# Side-chain replacements in a minibinder against limonene-1,2-epoxide hydrolase

The target is a limonene-1,2-epoxide hydrolase from Pseudomonadota, or possibly one domain of it. The binding site is a largely nonpolar surface formed by two helical segments and their adjoining loops.

Target sequence: MTPLETVQLFLARVNALDLDGACALLAEDVVYDNVPMPTVHGRAAARAFLSQLPATAIDWETHAIAATGDAARGTVLTERTDRFTLADGRTLAIRVMGAFDVADGSITAWRDYFDLGQFMAQMAPSPSA

Starting 73-residue binder: SEEERRARAKAGERALKAALRKAIRYLRDNPDLDDDTIDAVVGYLEFMHRELKRRFGVTGADELLKRLKRFRR

Co-folded model of the target and the binder:
């Protein structure tokens, strides 16, 4: 799989809530970095971290995607809106720029850049619209 | 307004408590996780607790966070 195909499959598996299948695409020593938050090291820790997402459904929409490098190694860049449906029916929608370092069909680093204030504000929303 | 700030804090508290309860269940149901994995889960929720408290005055989640932190070895 090319870097582009690897990341597309990864995001598709996350959107299907197939977290085991998604994490199988992560390297054992992956560096998972939600950039405003503490860095997570290792596939097992990333898997546990993803289990903590406040979601009964995930719909991470990719608006644009591009890859550098070649068919074996590269960085894949994504512009996304990451939507989470909470148990109480609320939907969070976070604008994210992601960067994925890929080698031989395995994600070695995953960096998501987003506005922490936007995320926290949606966890604590205003009662009126 | 003060009323709006209180409502936001209450909404954030509900979300944080839900996340803390989910994490406690996860760690309880997976007793063979290594220390680094436990630290990742606990560290994330400590971060979320601190940020929601600082930004929106979220209170009322301290006891659940204490329970979660007991999983650290």
């Amino acid at each position: 799989m090319t870097p582009l195909e690897t990341v597309q499959l990864f995001l598709a598996r996350v959107n299907a809530l197939d977290l085991d299948g998604a994490c199988a695409l992560l390297a054992e020593d992956v560096v998972y970095d939600n950039v405003p938050m503490p860095t997570v090291h290792g596939r097992a820790a990333a898997r546990a971290f993803l289990s903590q997402l406040p979601a009964t459904a995930i719909d991470w929409e990719t608006h644009a995607i591009a890859a550098t490098g070649d068919a074996a190694r590269g960085t894949v860049l994504t512009e996304r809106t990451d939507r989470f449906t909470l148990a109480d029916g609320r939907t969070l929608a976070i604008r994210v720029m992601g960067a994925f370092d890929v080698a031989d069909g395995s994600i070695t680093a995953w960096r998501d850049y987003f506005d922490l204030g936007q995320f926290m504000a949606q966890m604590a929303p205003s009662p009126s619209a | 307004s003060e009323e709006e700030r209180r409502a936001r804090a209450k909404a954030g508290e509900r979300a944080l408590k839900a996340a803390l309860r989910k994490a406690i269940r996860y760690l309880r149901d997976n007793p063979d996780l290594d220390d680094d994995t436990i630290d990742a889960v606990v560290g994330y929720l400590e971060f979320m607790h601190r940020e929601l408290k600082r930004r929106f005055g979220v209170t009322g989640a301290d006891e659940l966070l204490k329970r979660l932190k007991r999983f650290r070895r």

All structures and binding effects described here are predicted by computation, and none is measured experimentally. Binder helix 2 lies against target M37, P38 and the helical segments around A48 and M120, while helix 1 reaches from target S51 to the C-terminal loop at A124–P127. Each mutant is compared with the baseline, the best design up to that point.

## F56Y

With F56Y in place, the binder is predicted to fall far short of the baseline. In helix 2, F56 rests against target M120, A121 and A124. Tyrosine adds a hydroxyl beside this nonpolar patch, but the mutant cannot be placed reliably on the target, so the cause is uncertain. F56 is retained.

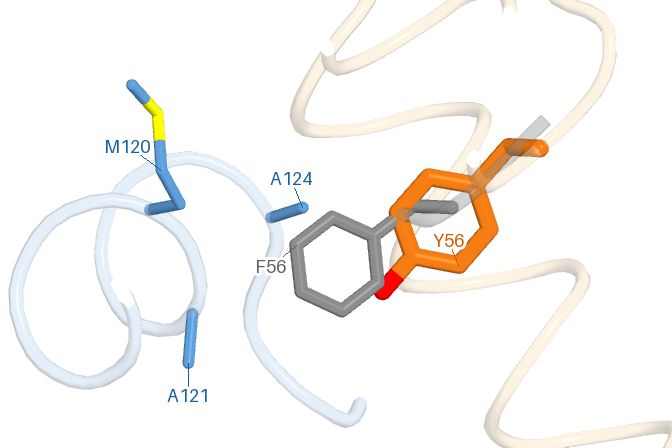
F56Y overlaid on the baseline complex, with the old side chain in gray, the new one in orange and target M120, A121 and A124 in blue. Throughout, dashed lines are the polar contacts of just the one model drawn; the discussion ignores those that don't recur across predictions.

## T37S

The binder is modified through T37S, and its predicted affinity rises sharply. Threonine in helix 2 sits against target A45, whereas serine hydrogen-bonds to the backbone of target A44. Binder A40 also gains contacts with target V40 and A45, suggesting that losing the methyl group lets the helix settle closer. T37S is carried forward.

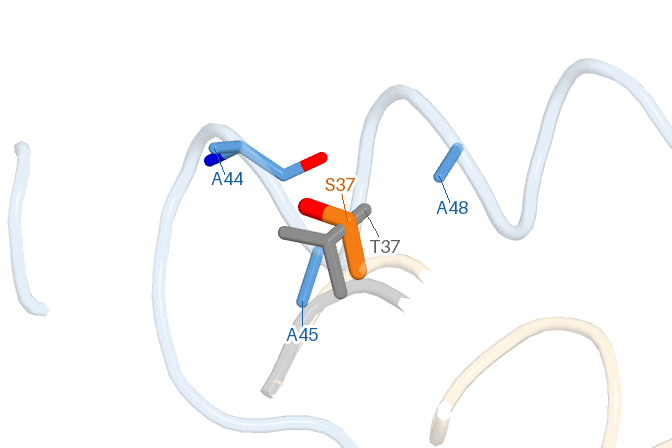
T37S beside target A44, A45 and A48.

## D34F

D34F greatly weakens predicted binding. The binder's loop aspartate only grazes target A44; phenylalanine finds no lasting partner, and the binder sits differently on the target. Direct contacts do not explain the loss, although aspartate may help organize the loop before helix 2. D34 stays.

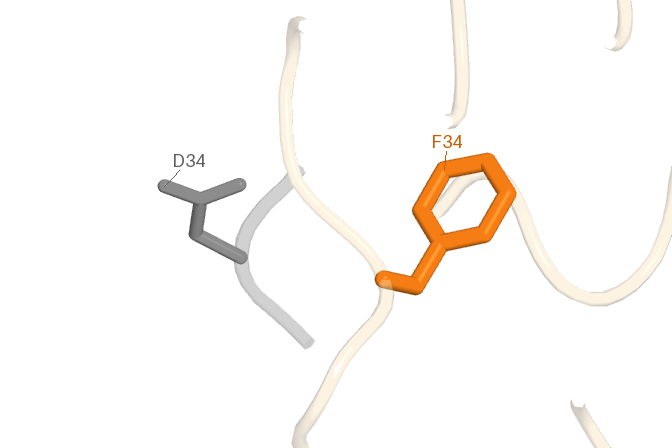
D34F, with the baseline binder overlaid on the mutant's placement and no target residue near enough to draw.

## A7W

Carrying A7W, the binder is expected to perform much worse than the baseline. A7 in helix 1 meets target P127, and the mutant has no well-defined bound arrangement. An indole may be too large for the space between helix and loop. Alanine is kept.

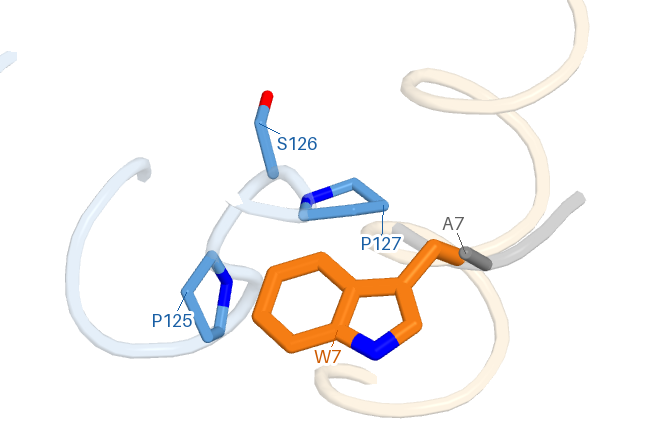
A7W overlaid on the baseline complex near target P125, S126 and P127.

## L52A

When L52A is introduced, computed affinity falls steeply. L52 is one of several helix 2 side chains surrounding target M120. Shortening it probably leaves a gap in that hydrophobic cluster, although the mutant yields no dependable complex to inspect. Leucine remains.

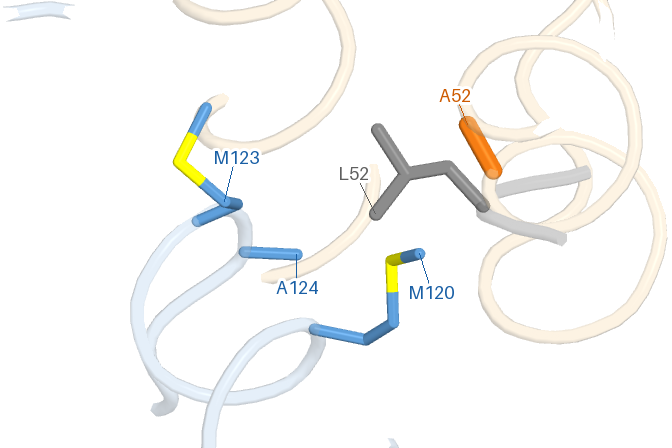
L52A overlaid on the baseline complex near target M120, M123 and A124.

## R8E

R8E strongly impairs modelled binding. From helix 1, R8 hydrogen-bonds to target S126 and the backbone of A124. Glutamate is shorter and cannot donate to a backbone carbonyl, which may be why no convincing complex emerges. The replacement is dropped.

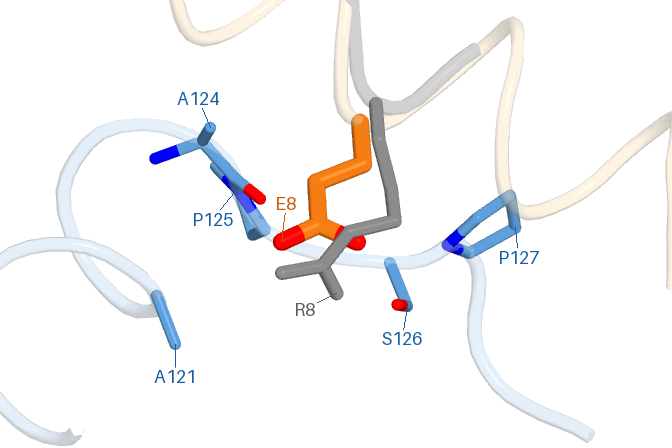
R8E overlaid on the baseline complex near target A121 and A124–P127.

## E51Q

With E51Q, the binder is predicted to trail the baseline by a wide margin. E51 in helix 2 lies along target L116 and M120, while the mutant's placement is unresolved. Glutamine preserves the shape, so these contacts do not explain the result; the charge may matter, perhaps within the binder itself. E51 is retained.

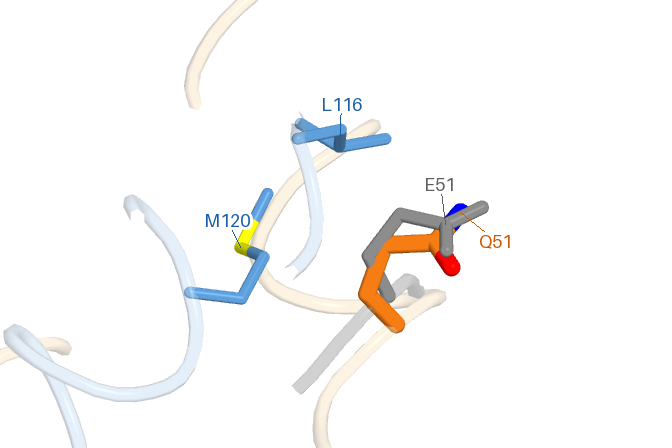
E51Q overlaid on the baseline complex near target L116 and M120.

## Y44D

On introducing Y44D, predicted affinity drops sharply. The ring of Y44 in helix 2 nestles against target M37, F49 and Q52. Aspartate would remove that broad surface and put a charge among mostly nonpolar neighbours, and the mutant has no reliable docking position. Tyrosine stays.

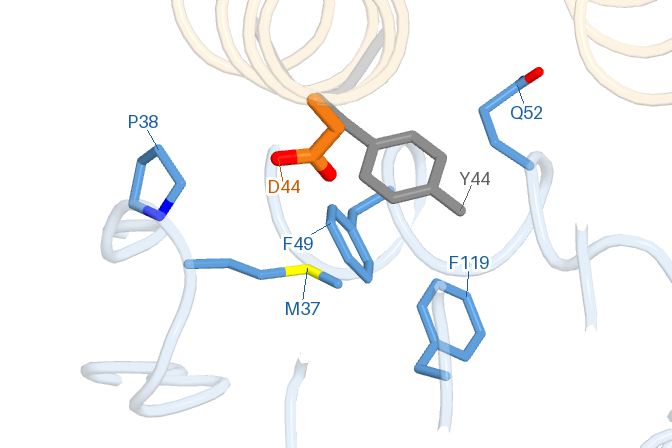
Y44D overlaid on the baseline complex near target M37, P38, F49, Q52 and F119.

## G12E

G12E severely weakens computed binding. G12 in helix 1 just brushes target M123 and A124, and the mutant cannot be positioned with confidence. Glycine may serve here by leaving room, whereas glutamate would bring bulk and charge toward a nonpolar surface. G12 is kept.

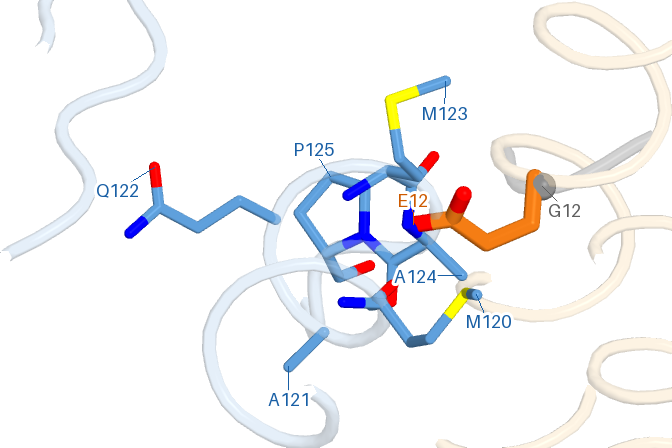
G12E overlaid on the baseline complex near target M120–P125.

## Y44I

With Y44I in place, the binder is expected to bind far less well than the baseline. It adopts a different placement, in which isoleucine meets target P54, L86, L92 and M123 instead of tyrosine's partners M37, F49 and Q52. Together with Y44D, this suggests that the original patch needs the reach or shape of a ring, and that hydrophobicity alone is insufficient. Y44 remains.

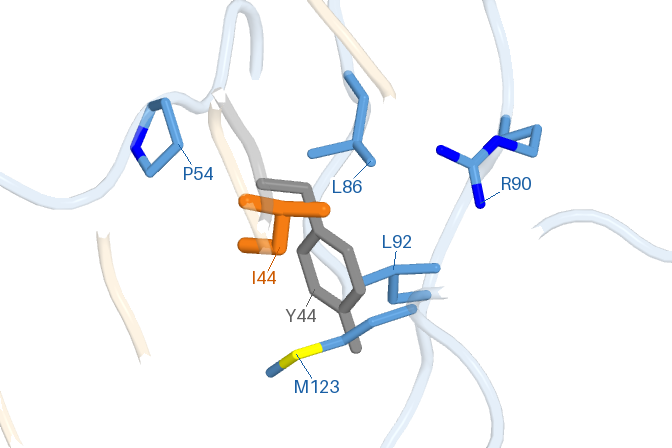
Y44I near target P54, L86, L92 and M123, with the baseline binder overlaid on the mutant's placement.

## Y26Q

The binder is altered by Y26Q, and its modelled affinity falls substantially. Y26 in helix 1 covers target A48 and S51. Glutamine instead hydrogen-bonds to target Q52, while binder K22 loses its bond to the backbone of target L53. The new polar contact apparently cannot repay these losses, and the baseline is unchanged.

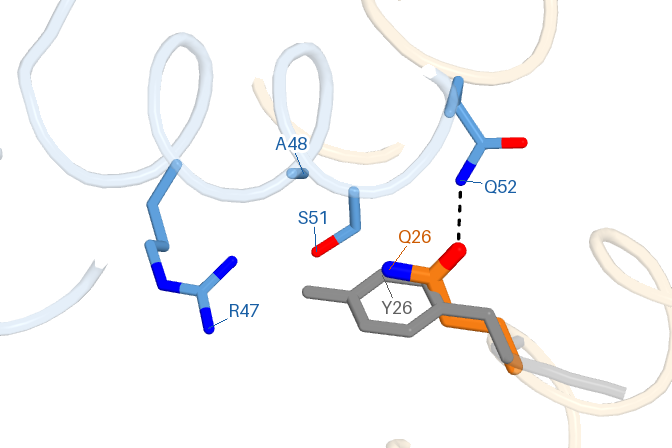
Y26Q beside target R47, A48, S51 and Q52.

## M48L

M48L improves predicted binding. Methionine in helix 2 touches target F119, M120 and M123, whereas leucine keeps only M120, so added contact does not account for the gain. Leucine suits a helix and is less flexible, which may lower the cost of ordering the interface. M48L joins T37S in the baseline.

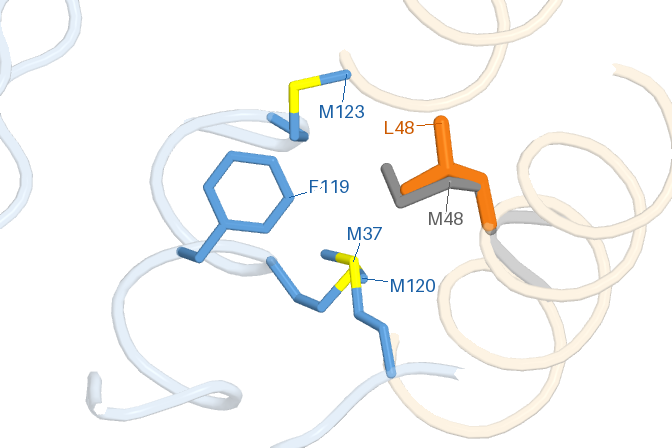
M48L beside target M37, F119, M120 and M123.

## F56Y

With F56Y now added to T37S/M48L, the binder is predicted to roughly match the baseline. Tyrosine keeps phenylalanine's contacts with target M120, A121 and A124. The same replacement is very costly in the starting design, so a better-seated interface may accommodate a hydroxyl that a marginal one cannot. It brings no clear benefit, and F56 stays.

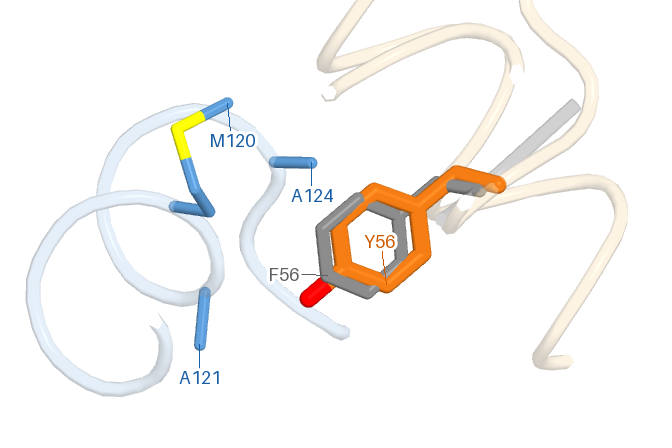
F56Y beside target M120, A121 and A124.

## G43D

When the binder acquires G43D, its computed affinity rises. Glycine in helix 2 has no persistent target partner, while aspartate reaches target P38. The gain may come from this contact, from replacing a flexible glycine within a helix, or both; no specific role for the charge is evident. G43D is carried forward.

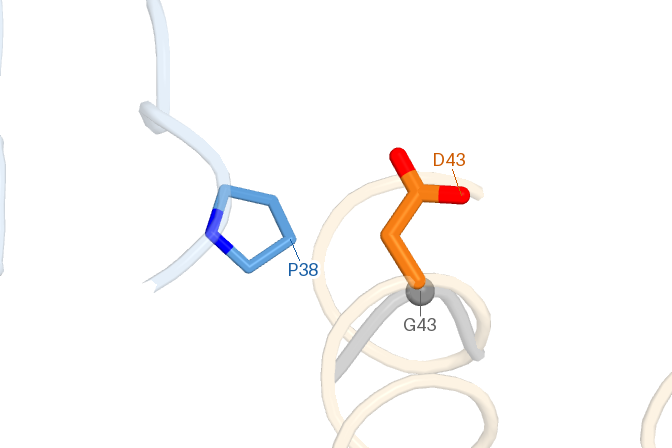
G43D beside target P38.

## S37M

S37M greatly reduces predicted binding. In the baseline, binder S37 hydrogen-bonds to the backbone of target A44 and A45. Methionine lacks the hydroxyl and is much longer, and the mutant gives no trustworthy complex. As with threonine, extra bulk probably hinders a close approach. Serine is retained.

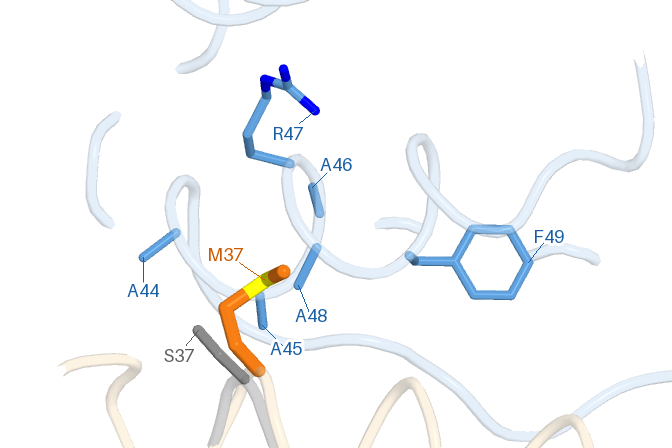
S37M overlaid on the baseline complex near target A44–F49.

## R8F

With R8F in place, the binder is predicted to fall well below the baseline. Phenylalanine lies against target M123, A124 and P125 but forfeits arginine's hydrogen bonds to S126 and to the backbone of A121 and A124. Both replacements at this position remove side-chain donors, suggesting that these bonds secure the target loop. R8 is kept.

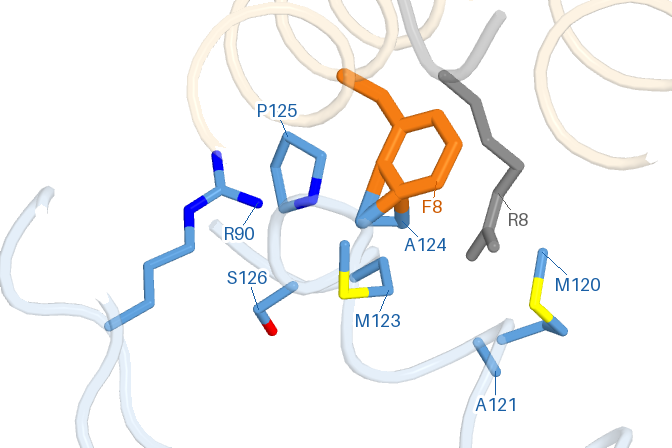
R8F beside target A121, M123, A124, P125 and S126.

## Final design and interface preferences

The best design in the series is T37S/M48L/G43D. It is predicted to bind far better than the starting binder, and its interface is modelled with confidence.

Final sequence: SEEERRARAKAGERALKAALRKAIRYLRDNPDLDDDSIDAVVDYLEFLHRELKRRFGVTGADELLKRLKRFRR

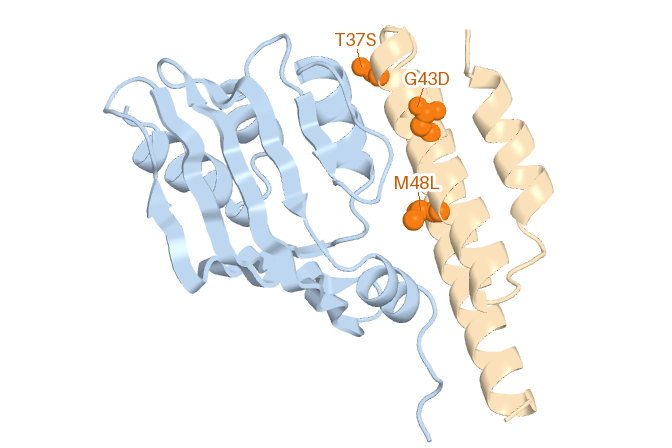
The final complex, with the target in pale blue, the binder in pale orange and side chains that differ from the start as orange spheres.

The predictions favor a hydrophobic centre on binder helix 2. Aromatic Y44 and F47 cover the region around target M37, while L48, L52 and F56 gather around target M120, flanked by binder E51 and R55. Leucine is preferred to methionine at binder position 48, and tyrosine is tolerated at 56 only in the improved background. Earlier in the helix, the models favor a small hydroxyl side chain at 37 and aspartate over glycine at 43.

On helix 1, they favor a ring at position 26 and long hydrogen-bond donors that reach the target backbone, notably R8; K22 makes similar bonds but is not varied. They disfavor added bulk at binder positions 7, 12 and 37, loss of the rings at 26 and 44, and truncation of L52. Binder D34 and E51 are also best retained, although their contacts do not reveal why.